A nanobody against small ribosomal subunit protein uS15

The starting design is a 118-residue nanobody (VHH) that lays all three CDR loops against a largely helical face of its target, small ribosomal subunit protein uS15 from the Terrabacteria group. All structures and binding outcomes here are predicted, not measured.

Target: MALSKELKAQLVQEFGKNAKDTGSTTVQIAILTKEIDQLNAHLAKNIHDFHSSRSLLIKVGQRRSLINYLKKNDVAAYEEVANKLGFRR

Starting design: EVQLVESGGGLVQPGGSLRLSCTASGMTSDNYLMGWYRQAPGNQRELAATIFLTDSIYYADSVKGRFTISRDKNTVYLQMNSLKPEDTAVYYCHLAPLSLSRPNPDYWGQGTQVTVSS

Numbering is sequential along each chain and follows no antibody scheme. In CDR1, N31 rests on target L57 and L33 on target L43. In CDR2, F52 meets target V60, D55 forms a salt bridge with target R63, S56 hydrogen-bonds to target D37 and N40, and Y58 covers target A41 and A44. Framework L47 also touches target A44. CDR3 sets H94 and A96 against target I47, L98 and L100 along target R54, L56 and L57, and P103 on target F50.

Y58F changes the CDR2 tyrosine lying over target A41 and A44. The predicted result is a gain in binding over the starting design. F58 keeps both contacts and adds target K45, so a ring without a hydroxyl may fit better against the alanine methyls and the lysine's carbon chain. This variant becomes the parent, the best design so far, on which further mutations are made.

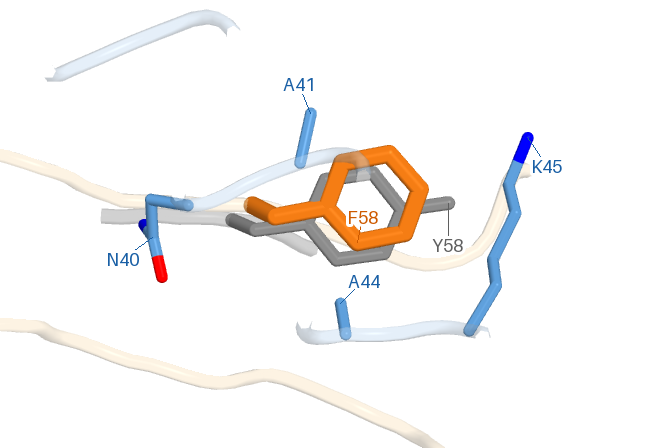
Y58F beside target N40, A41, A44 and K45, with the old side chain gray, the new one orange and target residues blue. Only one of the repeated predictions is pictured each time, with dashes for its possible hydrogen bonds; some don't hold up in repeat predictions, and the text doesn't count them.

F52A shortens a CDR2 residue that sits against target L56 and V60. Bearing this mutation, the binder is predicted to bind far less strongly than the parent. No reliable pose emerges. In this parent, the ring probably supplies hydrophobic contact that its neighbors cannot make up.

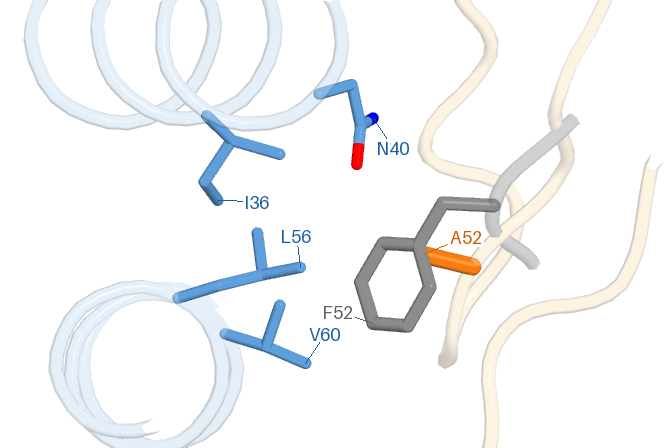
F52A with target I36, N40, L56 and V60.

N31I+L33Y+L53I+R102E spans all three loops. Binder N31, L33 and L53 contact target L57, L43 and V60 respectively, while R102 grazes target F50. Predicted affinity worsens sharply. The variant cannot be placed with confidence, and the loss cannot be assigned to any one mutation.

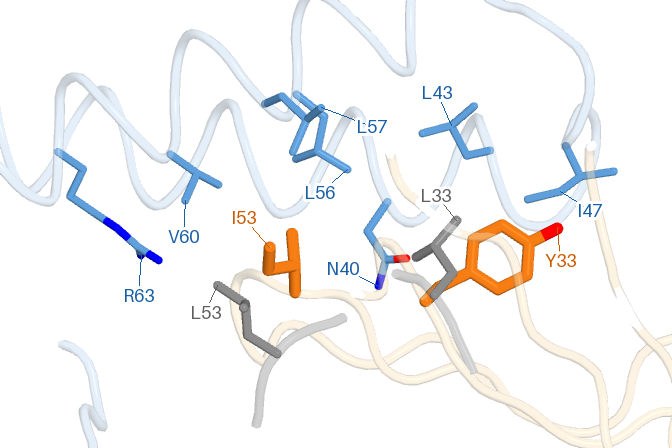
L33Y and L53I, laid onto the parent's pose, with target N40, L43, I47, L56, L57, V60 and R63.

L33W+D55G+F58Y+P97L alters the leucine on target L43, an aspartate now only loosely near target D37, R63 and F87, the ring over target A41, A44 and K45, and a CDR3 proline with no lasting contact. The computed verdict is reduced binding. W33 reaches target L43, I47 and L56, but Y58 keeps only target A44, and G55 and L97 hold nothing steadily. The binder shifts, moving F52 from target L56 and V60 to N40 and A44 and breaking the bond from S56 to target D37. The bulky tryptophan may drive this movement, though it is not tested alone.

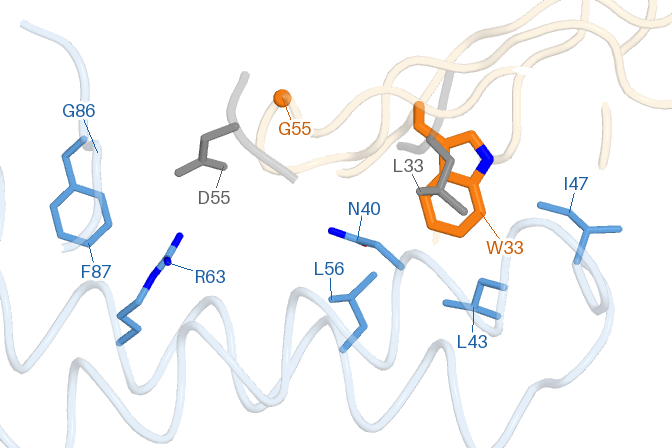
L33W and D55G with target N40, L43, I47, L56, R63, G86 and F87.

L33F+S56Y+N104P+D106E changes the leucine on target L43 and the serine bonded to target D37 and N40. In CDR3, N104 has no stable contact and D106 just brushes target I47 and H48. Modelled binding strength is higher than for the parent. F33 spreads across target N40, L43, I47 and L56. Y56 keeps the backbone hydrogen bond to target N40, lies against target I36 and N40, and bonds to target R63. P104 meets target I47 and S53, while E106 reaches target I47 and H48 and hydrogen-bonds to the histidine. Binder F52 loses target V60 and H94 loses target I47, but broader coverage of the hydrophobic patch plausibly outweighs this. The gain belongs to the set, and all four mutations enter the new parent.

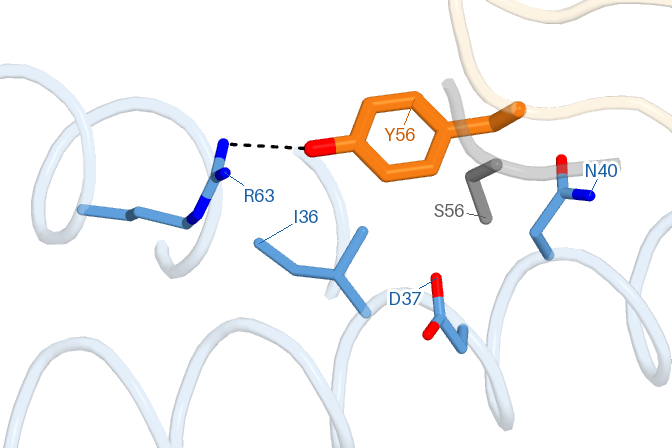
S56Y with target I36, D37, N40 and R63.

N31V+Y56M+I57Y+S101I replaces the asparagine on target L57 and the tyrosine engaging target I36, N40 and R63, along with two residues that lightly touch target N40 and F50. The prediction is a large loss of binding relative to the parent. No dependable pose is found. Methionine cannot reproduce the tyrosine's hydrogen bond to target R63, which may contribute, but the other mutations could matter as much.

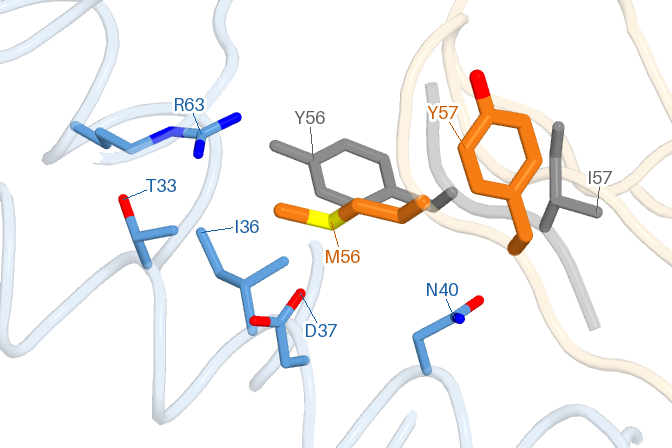
Y56M and I57Y with target T33, I36, D37, N40 and R63.

Y56H changes only that tyrosine, with its contacts to target I36, N40 and R63. With histidine here, the binder is expected to bind about as strongly as before. H56 retains those partners and adds a hydrogen bond to target D37. Elsewhere, binder F52 and L53 gain target V60, and L98 loses target S53. Either ring seems able to combine packing with hydrogen bonding. The parent keeps Y56.

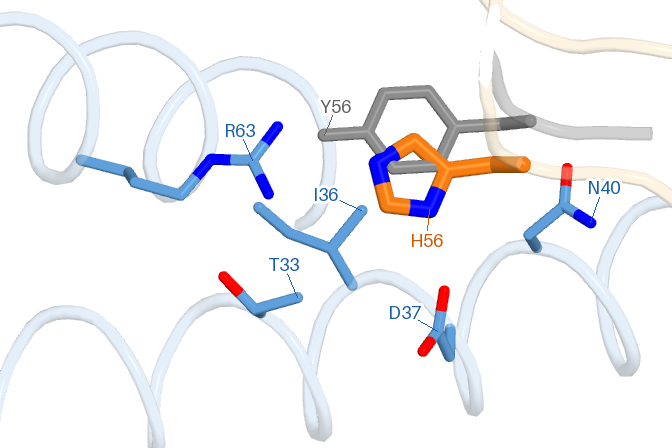
Y56H with target T33, I36, D37, N40 and R63.

P103L replaces the CDR3 proline resting on target F50. Predicted affinity for the target worsens. L103 touches target H48 as well as F50, but binder P104 loses target I47 and S53, and E106 loses target I47. Proline restricts the backbone, so it probably holds the loop in a shape that positions these neighbors.

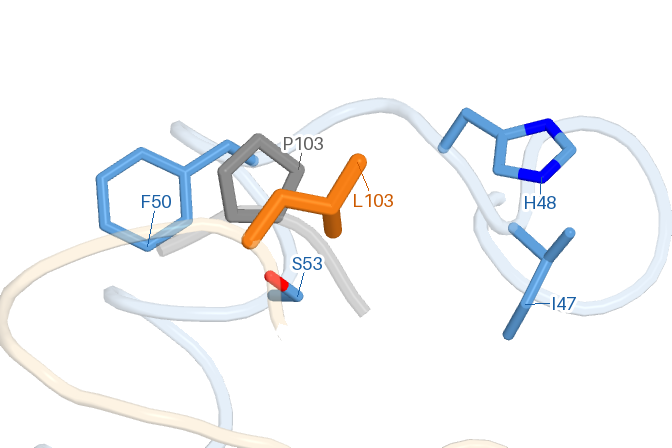
P103L with target I47, H48, F50 and S53.

L53R changes a CDR2 leucine that only skims target V60. The computed verdict is greatly reduced binding. R53 lands close to target R64, and repulsion between the positive charges is the likely cause. Binder Y56 gains packing against target R63, while L100 loses target I58.

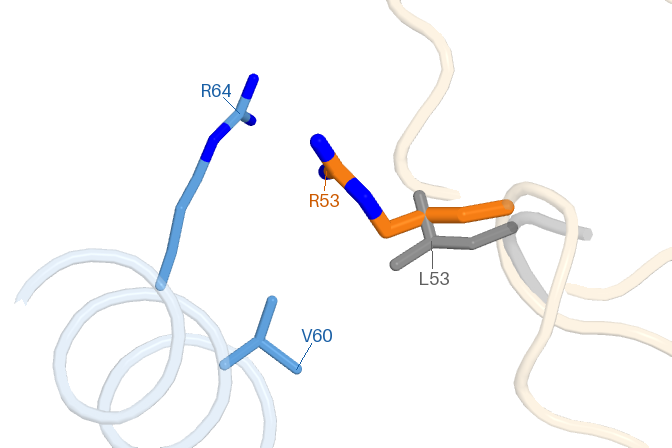
L53R with target V60 and R64.

D55T replaces an aspartate that, in this parent, forms a salt bridge with target R89. Modelled binding strength is far lower than for the parent. The complex has no trustworthy pose. Threonine cannot form the salt bridge, which suggests that a negative charge is valuable near the target's C-terminal arginines.

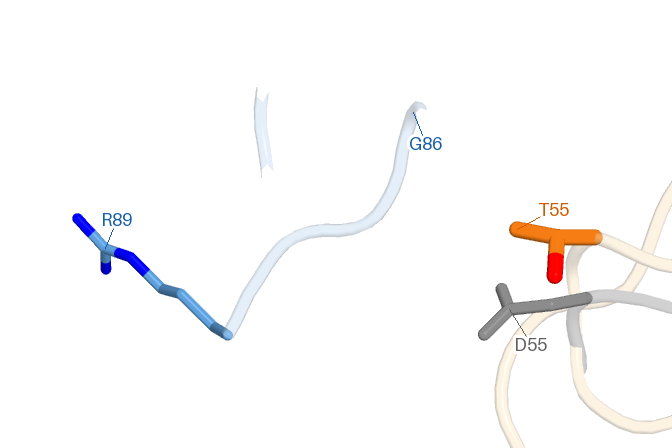
D55T with target G86 and R89.

F52E+F58R+S99F+P103I alters the ring on target L56, the ring over target A41, A44 and K45, a serine at the edge of target F50, R54 and L57, and the proline on target F50. The predicted result is a large loss against the parent. The variant finds no convincing placement. Putting charges on two largely nonpolar contacts, one beside target K45, is a plausible cause, although the loop mutations cannot be excluded.

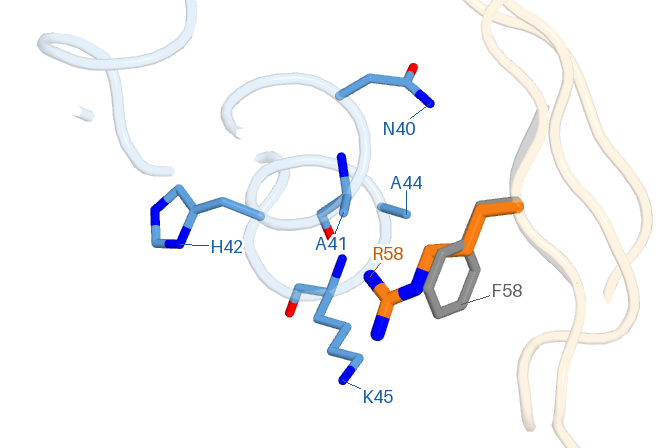
F58R, laid onto the parent's pose, with target N40, A41, H42, A44 and K45.

L98D changes the CDR3 leucine nestled against target S53, L56 and L57. Carrying this mutation, the binder is predicted to bind much less strongly. Its position becomes uncertain. Aspartate is costly to take out of water, and the target's two leucines probably offer nothing in return.

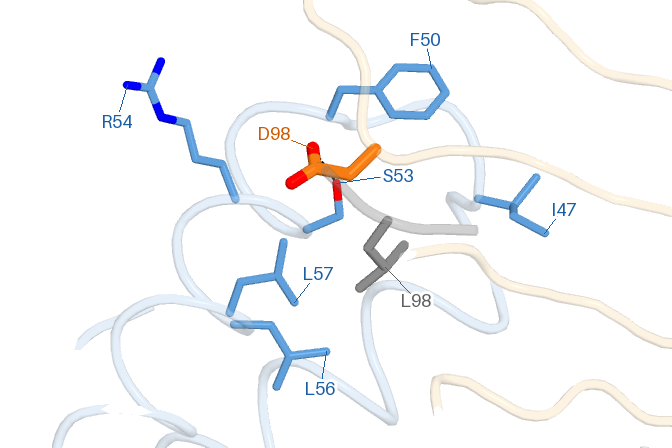
L98D with target I47, F50, S53, R54, L56 and L57.

L98M+S99L+L100F+E106Y alters that same leucine, the lightly engaged serine beside it, the leucine on target L57 and I58, and the glutamate on target I47 and H48. Computed affinity drops steeply. There is no reliable pose from which to read contacts. All the new side chains have substantial nonpolar surface, so shape may matter here as well as hydrophobicity.

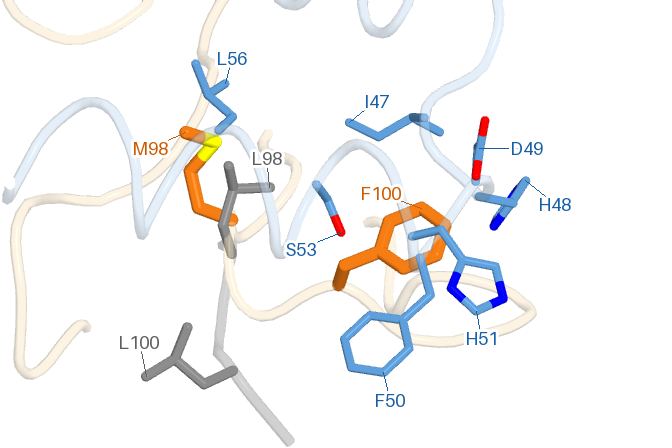
L98M and L100F, laid onto the parent's pose, with target I47, H48, D49, F50, H51, S53 and L56.

E106Q neutralizes the glutamate that contacts target I47 and hydrogen-bonds to target H48. The predicted verdict is essentially unchanged binding. Q106 keeps only target I47, suggesting that the charge and the histidine contact contribute little. The parent retains E106.

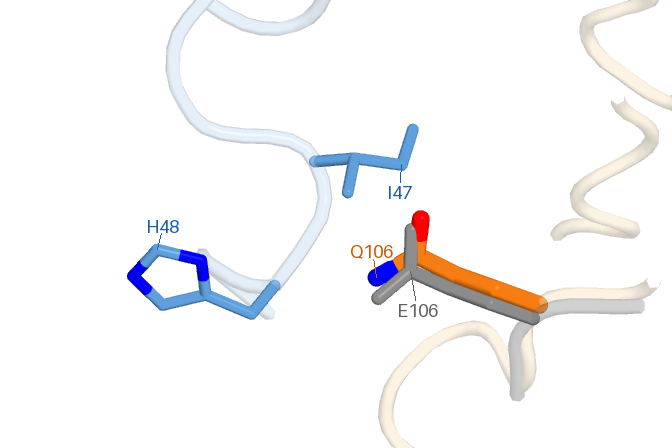
E106Q with target I47 and H48.

R102I replaces a CDR3 arginine in glancing contact with target F50. Modelled binding strength is lower than for the parent. I102 settles against target F50, binder F52 gains target N40 and V60, and Y56 gains target D37. However, binder L47, F58 and L100 lose target A44, A41 and I58 respectively. The exchange may be unfavorable, but the contacts do not clearly explain the loss.

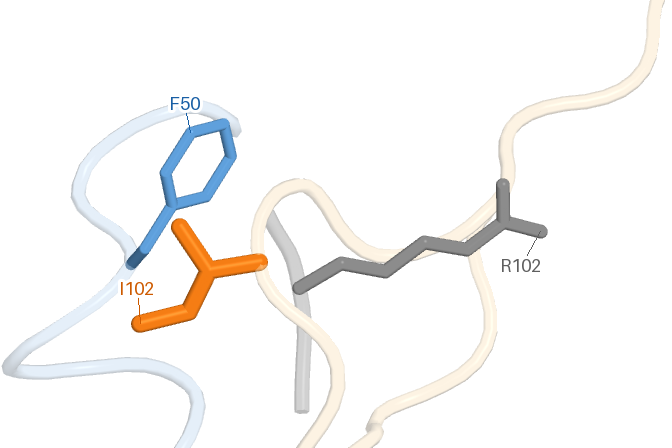
R102I with target F50.

F52A is now made in the current parent, where the ring rests on target L56. The predicted result is a gain in binding over that parent. A52 meets target N40, binder L53 gains a backbone hydrogen bond to target N40 and contact with target L56, and T54 reaches target V60. In return, binder F33, T50 and Y56 give up target N40, A44 and I36 respectively. The small side chain seems to let CDR2 settle closer, and it is carried forward. The same mutation was predicted to be very damaging before L33F+S56Y+N104P+D106E, so its effect depends on that set. One possibility is that F33, by covering target L56, makes the ring at 52 dispensable.

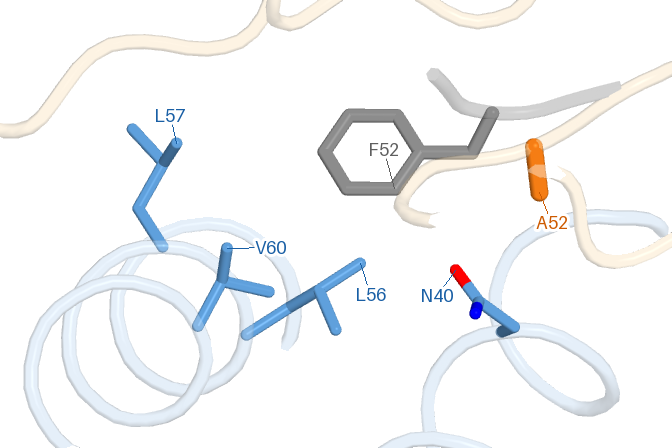
F52A with target N40, L56, L57 and V60.

The best design overall is L33F+F52A+S56Y+Y58F+N104P+D106E. It is predicted to bind far better than the starting design, and its interface is modelled with confidence.

Final design: EVQLVESGGGLVQPGGSLRLSCTASGMTSDNYFMGWYRQAPGNQRELAATIALTDYIFYADSVKGRFTISRDKNTVYLQMNSLKPEDTAVYYCHLAPLSLSRPPPEYWGQGTQVTVSS

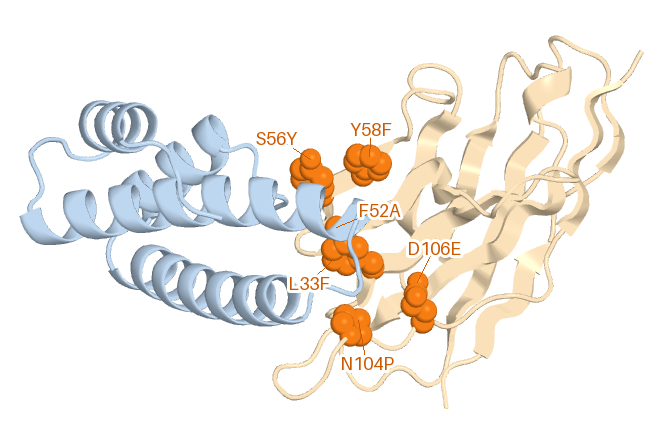
The whole final complex, with the target pale blue, the binder pale orange and side chains that differ from the start as orange spheres.

The predictions favor a binder that covers the target's hydrophobic face, formed by L43, I47, F50, L56, L57 and V60, with well-fitted nonpolar side chains. Binder F33, L53, L98, L100, P103 and P104 do this in the best design, though the individual value of F33, L100 and P104 is untested. Over target A44 and K45, binder position 58 does better with phenylalanine than tyrosine. Position 52 favors alanine once the surrounding interface is built up, but needs its ring in the earlier setting.

At the polar edge, the predictions favor an acidic residue at binder position 55, whose partner varies among target R63, R89 and, in the final design, R88. Position 56 suits a ring that can hydrogen-bond, either tyrosine or histidine, and position 106 accepts glutamate or glutamine. The predictions argue against a positive charge near target R64, a negative charge against target L56 and L57, and trading binder R102 or P103 for a branched hydrophobic side chain merely to add local contact.